# Mutations in a minibinder against an ATP synthase delta/epsilon subunit domain

The target was the ATP synthase F1 complex delta/epsilon subunit N-terminal domain-containing protein from the Microgenomates group.

Target sequence: MDTLQVRIVSPKGEVFKGEATAVSSRNSVGNFDILPQHANFVTLVRSEKIVVRLISGKAVEFKYDLAIVHAGLGKVDIYTDVPEEMTAK

Starting minibinder: MSEKEEEEEEEEEEEEEEKFLEELEDVIEILIKKAEEYLKNNPDDLSERERKFAQEHIKVLKKLLKEVREAIEEIERKKEEEEEFKEQ

In silico complex, binder last:
Amino acid sequence: MDTLQVRIVSPKGEVFKGEATAVSSRNSVGNFDILPQHANFVTLVRSEKIVVRLISGKAVEFKYDLAIVHAGLGKVDIYTDVPEEMTAK
Amino acid sequence: MSEKEEEEEEEEEEEEEEKFLEELEDVIEILIKKAEEYLKNNPDDLSERERKFAQEHIKVLKKLLKEVREAIEEIERKKEEEEEFKEQ
């Protein structure tokens, strides 16, 4: 089974790390899906949900004012700002 | 399709790619600045490990910024070559 190595990092530390089957979000062009055999690319996500589908089938959602999504070589690295505090809402 | 229509399509794609890369450059610069402020504003609250992590994070972002800037420069060089050719 082909998988993605997903990492979400801020200057304070690693927010998330795990294996996934897909990463989905939306950029200025439209919706996109990153699958394990994807091409290399970099894109910008602004205030849109980033959905990480785990190998378990569970989906985990993240949302940031600014996130850089760097996909390549079976990896998805997501760079975010320093979180002010993880708010409950 | 004429040669002119194909040429216009390529120019539009280059302009859209450049605008995207310039926006990406701006955001990377913002993220670097915010990370540097995080380090500067928390000198006593960060462990050595936390400081090193943030410094490495900034280093990675600076590498990405350099790659984006090189991509922009390549597009600018192609534009200059196209302008010189048209002036012949």
């Amino acid at each position: 089974m082909d998988t993605l190595q997903v990492r979400i990092v801020s200057p304070k530390g690693e927010v998330f790390k795990g294996e996934a089957t897909a990463v989905s979000s939306r950029n200025s062009v439209g919706n996109f899906d990153i699958l394990p055999q994807h091409a290399n690319f970099v894109t910008l996500v602004r205030s849109e949900k980033i959905v990480v589908r785990l190998i378990s089938g569970k989906a985990v959602e993240f949302k940031y004012d600014l996130a850089i999504v760097h996909a390549g070589l079976g990896k998805v690295d997501i760079y975010t700002d320093v979180p002010e505090e993880m708010t409950a809402k | 399709m004429s040669e002119k229509e194909e040429e216009e399509e390529e120019e539009e794609e280059e302009e859209e790619e450049e605008k995207f890369l310039e926006e990406l450059e701006d955001v990377i610069e913002i993220l670097i600045k915010k990370a540097e402020e995080y380090l500067k504003n928390n000198p006593d609250d960060l462990s050595e490990r936390e400081r090193k992590f943030a410094q490495e994070h900034i280093k990675v972002l600076k590498k990405l910024l350099k790659e984006v800037r090189e991509a922009i420069e390549e597009i600018e060089r192609k534009k200059e070559e196209e302008e010189e050719f048209k002036e012949q």

All structures, and the effect of every sequence change, were inferred from computational predictions rather than measured.

## Around target Tyr79 and the Pro11 loop

Step 1, L61F, ranked far worse than the starting design, the first incumbent. Leu61, in the binder's second helix, had rested against target Tyr79, whereas the phenylalanine variant could not be placed reliably on the target. Both side chains are hydrophobic, so a rigid ring may simply have been too bulky for this site.

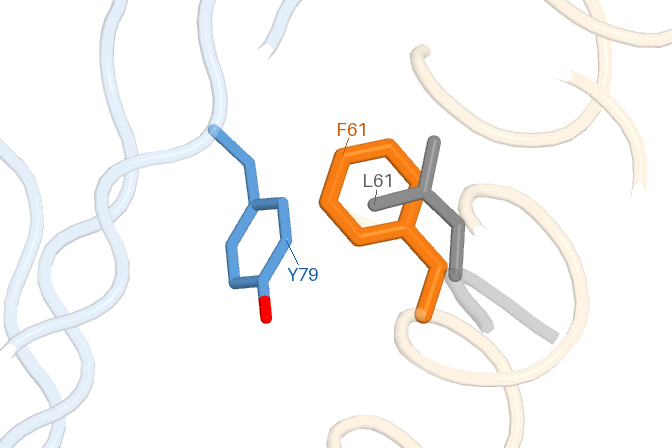
L61F beside target Tyr79, with the old side chain in gray, the new one in orange and target residues in blue. These views use one predicted model apiece and draw its polar contacts as dashes; the discussion ignores those that don't recur across predictions.

In step 2, Y38R was predicted to be highly damaging. Tyr38, in the binder's first helix, had covered target Pro11, Lys12 and Val82. Arginine only grazed Pro11 and Lys12, and binder Ala54 also lost contact with Pro11. A flexible, charged chain was probably a poor substitute for a ring against proline and valine, especially near a lysine of like charge.

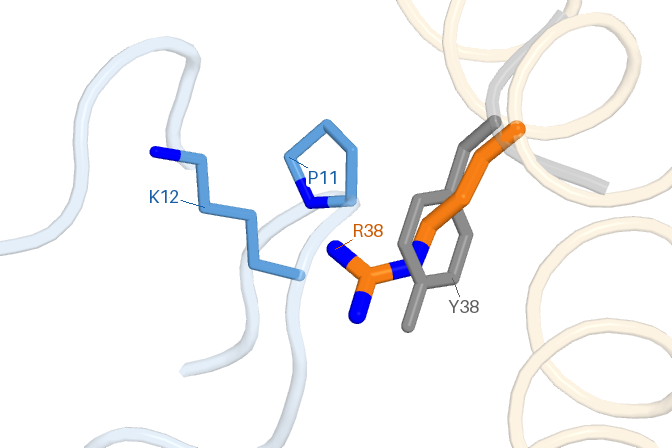
Y38R near target Pro11 and Lys12, with the old binder laid onto the new pose.

Step 3 combined K34R+F53N+H57Y and left predicted binding essentially unchanged, so the incumbent stayed. Binder Arg34 preserved the salt bridge to target Asp81. Asn53 gave up the phenylalanine's contacts with target Val9 and Pro11 but hydrogen-bonded to the backbone of Lys12, while Tyr57 traded contact with target Tyr79 for a hydrogen bond to the backbone of Thr80. The new polar interactions may have offset the lost nonpolar contact.

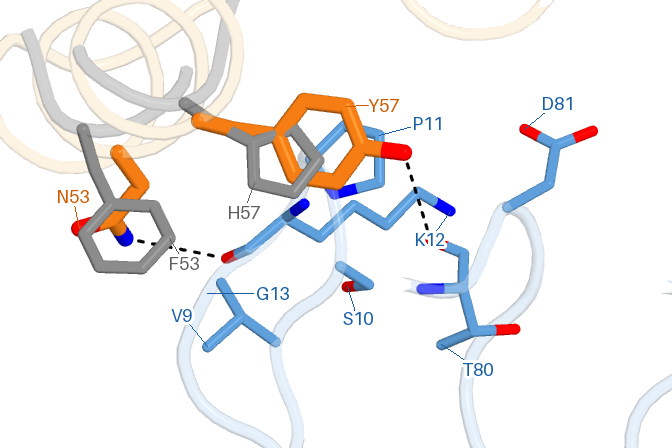
H57Y and F53N with target Val9 through Gly13, Thr80 and Asp81.

## The first helix and its neighbors across the interface

E23I, in step 4, underperformed in silico. Binder Glu23 had lain against target Leu44 and formed a salt bridge with Arg46; isoleucine made only marginal contact with either. The likely cost was the charge pair, which a shorter, branched hydrocarbon could not replace.

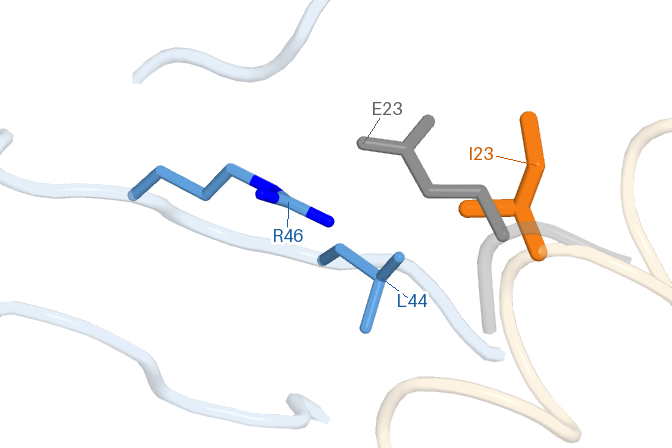
E23I beside target Leu44 and Arg46.

The predicted effect of step 5, L31H+K34L+F53Y, was strongly negative, and no dependable binding arrangement emerged. In the incumbent, Leu31 met target Ile68 and Asp81, Lys34 paired with Asp81, and Phe53 lay over the target's Pro11 loop. The mutations put a polar ring at a largely nonpolar contact, removed a charge partner and added a hydroxyl beside the loop. Their separate costs could not be resolved.

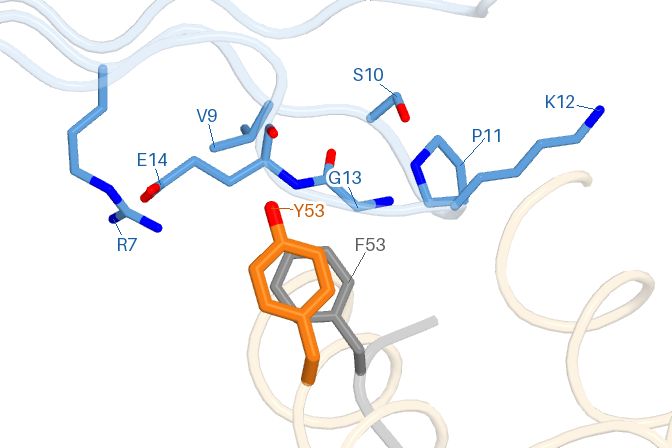
F53Y with target Arg7 and Val9 through Glu14.

Step 6, L61K, greatly reduced predicted binding. Lysine still reached target Tyr79, as leucine had, but binder Tyr38 lost target Pro11 and Val82, and binder Phe53 lost Pro11. A new contact between binder Phe20 and target Leu44 did not compensate. Accommodating a charge at position 61 may have shifted the binder away from the loop.

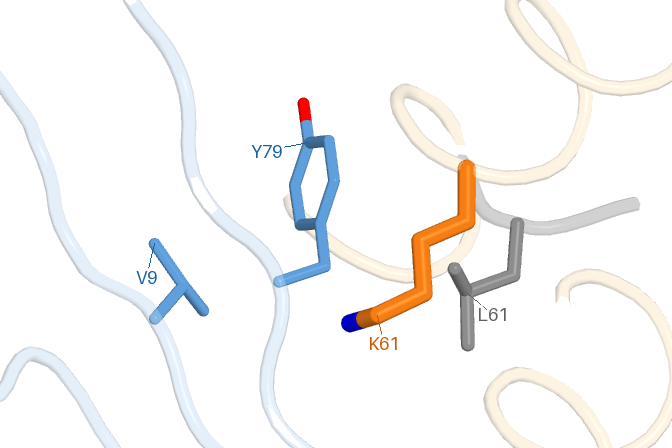
L61K near target Val9 and Tyr79.

In step 7, F20Y+L31I+L61D ranked far below the incumbent, leaving the binder's placement uncertain. The original binder residues had contacted target Thr43 (Phe20), Ile68 and Asp81 (Leu31), and Tyr79 (Leu61). Aspartate at 61 was a plausible culprit, given the result with lysine, but the added hydroxyl at 20 or the altered branching at 31 could also have contributed.

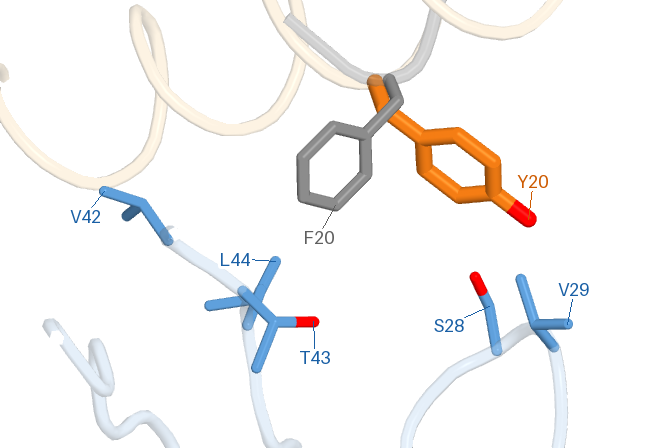
F20Y near target Ser28, Val29 and Val42 through Leu44, with the variant laid onto the earlier design's pose.

Step 8, A35L+H57N, was predicted to be severely damaging and likewise gave no trustworthy complex. Binder Ala35 had sat against target Pro11, and binder His57 had spanned Val9, Ser10, Pro11 and Tyr79. Leucine may have crowded the proline, while asparagine offered less surface than the histidine ring; neither mutation was tested alone.

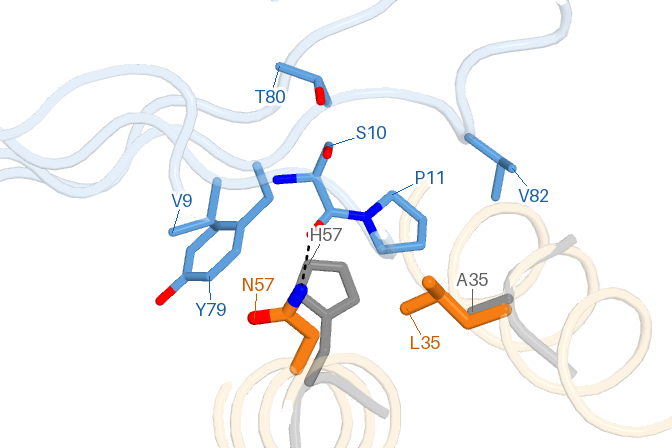
H57N and A35L with target Val9 through Pro11, Tyr79, Thr80 and Val82.

## The Val29 edge and the central surface

F20L, in step 9, improved predicted binding and was carried forward as the new incumbent. Where phenylalanine had touched target Thr43, leucine met Val29. Binder Leu24 also gained target Leu44, and binder Leu64 gained Tyr79. The smaller, still hydrophobic side chain apparently let both helices settle more closely onto the target.

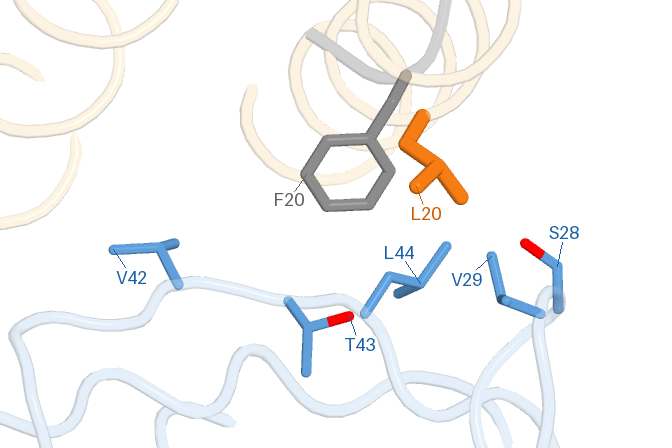
F20L with target Ser28, Val29 and Val42 through Leu44.

Step 10, I28A+Y38R+L64A, underperformed by a wide margin in silico. Binder Ala28 scarcely reached target Ile68, which isoleucine had contacted, and Arg38 again only skimmed target Pro11 and Lys12. Binder Ala64 retained target His70 but not Val42 or Tyr79. Contacts appeared elsewhere, including a hydrogen bond from binder Glu67 to His70, while others were lost. Y38R had been highly damaging alone, so the result said little about either alanine.

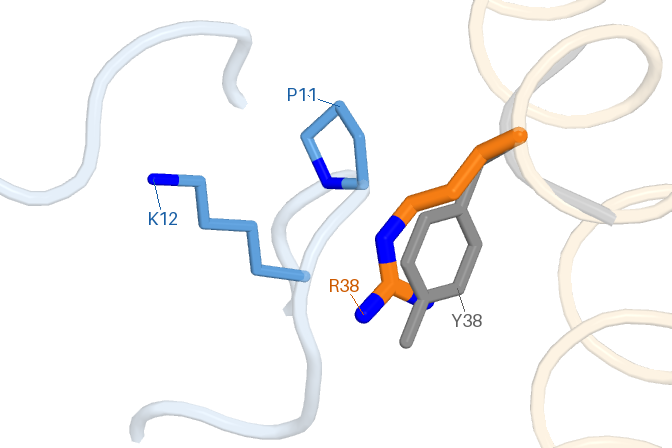
Y38R beside target Pro11 and Lys12, with the old binder laid onto the new pose.

In step 11, L31W+A54V+H57W was predicted to be tolerated, without displacing the incumbent. Binder Trp31 extended the leucine's footprint to target Leu66, Tyr79 and Thr80, and Trp57 covered the same target residues as histidine. However, binder Val54 made weaker contact with target Pro11 than alanine had, and binder Ala35 lost that proline. The surface evidently had room for large rings, although gains and losses may have canceled.

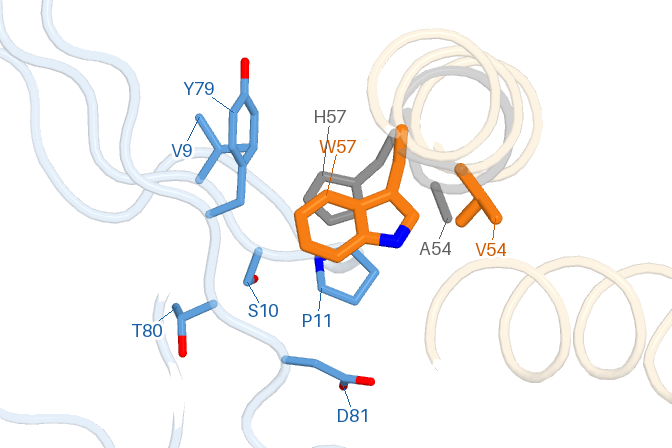
H57W and A54V with target Val9 through Pro11 and Tyr79 through Asp81.

Step 12, L31M+H57W+V60G, outperformed the incumbent in silico, and all three mutations were kept. Binder Met31 added target Tyr79 to the leucine's contacts. Trp57 now hydrogen-bonded to the backbone of target Val9 and reached Val82, while Gly60 largely gave up the valine's contact with target Tyr79. Binder Tyr38 also gained target Met86. Removing the valine may have freed space for the indole, which had formed no such hydrogen bond in step 11, but no mutation could be credited individually.

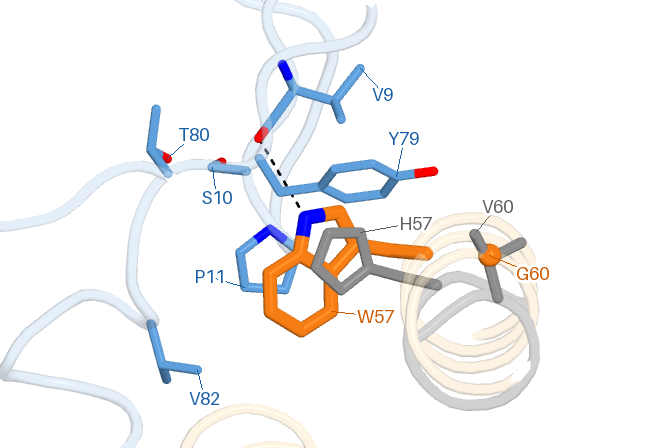
H57W and V60G with target Val9 through Pro11, Tyr79, Thr80 and Val82.

The predicted effect of E13R+L64A, in step 13, was positive, and this variant became the incumbent. Binder position 13 made no persistent target contact as either glutamate or arginine. Binder Ala64 kept target Val42 and His70 while relinquishing Tyr79; meanwhile, binder Leu61 gained target Ile68, and binder Leu20 engaged Asn27 and Val29. A smaller residue at 64 may have allowed a closer fit, although an indirect effect of the charge reversal could not be excluded.

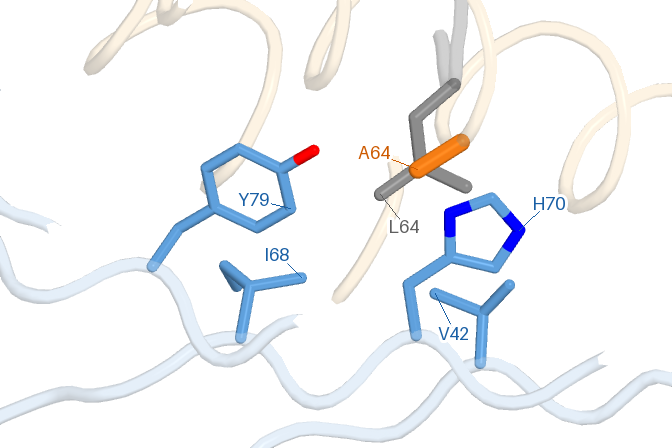
L64A among target Val42, Ile68, His70 and Tyr79.

## The second helix, outlying positions and the Tyr79 region

Step 14 introduced L61K into this incumbent, and predicted binding fell sharply. Lysine retained the leucine's contacts with target Ile68 and Tyr79, yet binder Phe53, Ala54 and Ala64 lost target Lys12, Pro11 and His70, respectively. As in step 6, touching the same neighbors was not enough, probably because a charged group was unfavorable in this nonpolar setting.

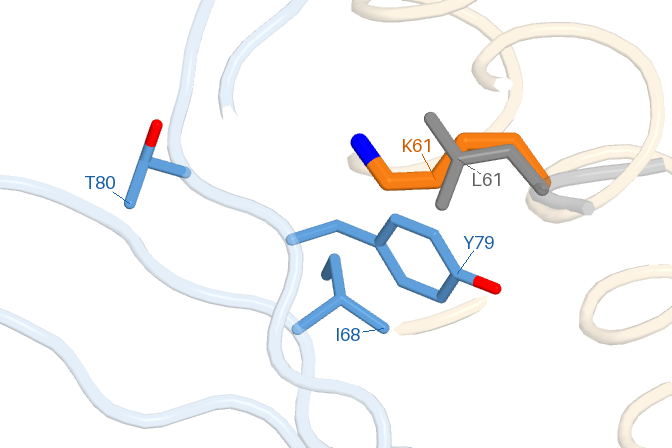
L61K with target Ile68, Tyr79 and Thr80.

E67L, in step 15, ranked about level with the incumbent and was not retained. Binder Glu67 had hydrogen-bonded to target His70. Leucine lost that bond but stayed against the histidine and added target Val42, suggesting that polar and nonpolar contacts were roughly interchangeable here.

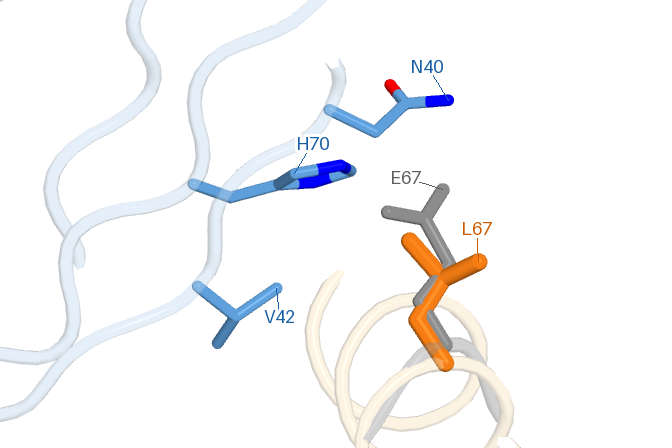
E67L near target Asn40, Val42 and His70.

In step 16, E7L+R49K+A71T left predicted binding about the same, and the incumbent remained. None of these binder positions had a lasting contact with the target before or after mutation, consistent with the neutral result.

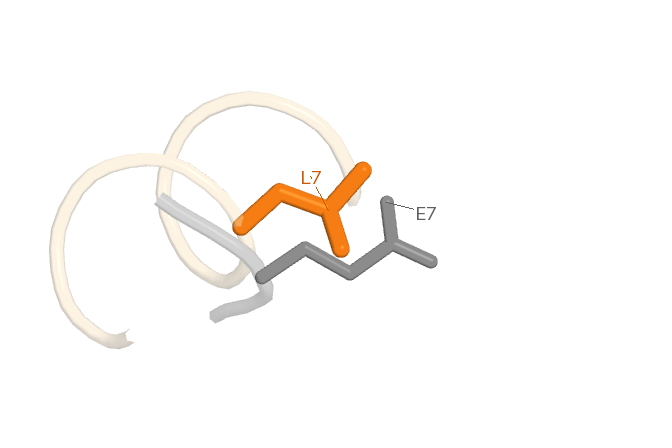
E7L, with no target residue close enough to be drawn.

Step 17, M31W, was predicted to be tolerated but no better, so methionine stayed. Beyond the methionine's contacts with target Ile68 and Tyr79, tryptophan reached Leu66, Thr80 and Asp81 and hydrogen-bonded to Asp81. The contacts did not explain why this larger footprint brought no advantage.

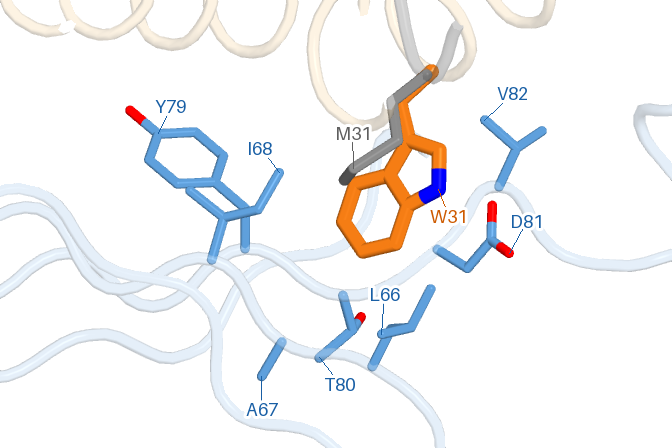
M31W with target Leu66 through Ile68 and Tyr79 through Val82.

W57I+G60T, in step 18, ranked worse and was discarded. Binder Ile57 still touched target Val9, Ser10 and Pro11, but lost Tyr79, Val82 and the backbone hydrogen bond. Binder Thr60 gained a hydrogen bond to target Tyr79, while the salt bridge between binder Lys34 and target Asp81 disappeared. The pair seemed to replace the indole's interactions only in part, though the two mutations were not separated.

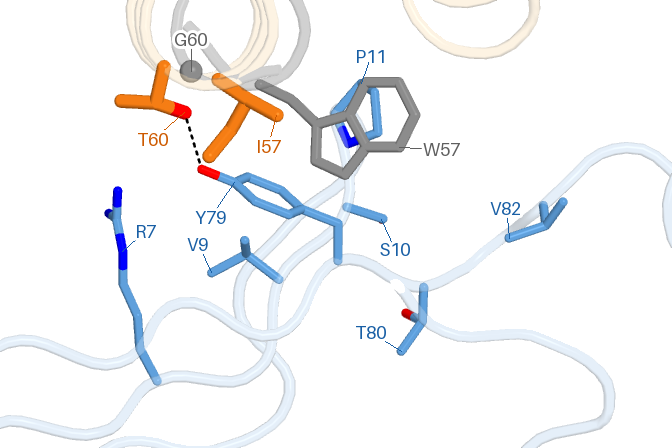
W57I and G60T with target Arg7, Val9 through Pro11, Tyr79, Thr80 and Val82.

## The whole interface

The best design came from step 13 and carried E13R+F20L+L31M+H57W+V60G+L64A. It ranked far better than the starting design, and its interface was predicted with confidence.

Final minibinder: MSEKEEEEEEEEREEEEEKLLEELEDVIEIMIKKAEEYLKNNPDDLSERERKFAQEWIKGLKKALKEVREAIEEIERKKEEEEEFKEQ

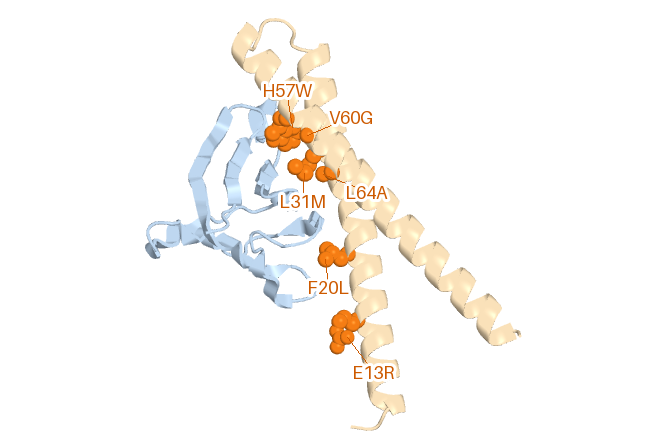
The whole final complex, with the target in pale blue, the binder in pale orange and side chains that differ from the start as orange spheres.

The predictions favored two helices presenting nonpolar side chains to the target's strand residues Val42, Leu44, Ile68 and Tyr79. Binder Leu24, Val27, Ile28, Met31 and Leu61 formed this center. Position 61 appeared to need a medium-sized aliphatic residue, since both phenylalanine and lysine ranked far below leucine. Position 31 accepted methionine or tryptophan about equally, and at the target's Val29 edge, binder position 20 favored leucine over phenylalanine.

Around the target's Pro11 loop, the favored design placed aromatic rings at binder positions 53 and 57, with alanine at 54. Trp57 supplied both broad contact and a backbone hydrogen bond. It was accompanied by small residues at 60 and 64, although their benefits were seen only in combinations. Binder Tyr38, which ended up against target Met86, was strongly preferred to arginine.

At the margins, the predictions favored an acidic binder residue at 23 opposite target Arg46, and the best design kept a basic one at 34 opposite Asp81. Binder position 67 accepted glutamate or leucine. The changes to avoid were charge or aromatic bulk at 61, arginine at 38 and loss of the charge pair at 23; additional contacts alone did not reliably improve predicted binding.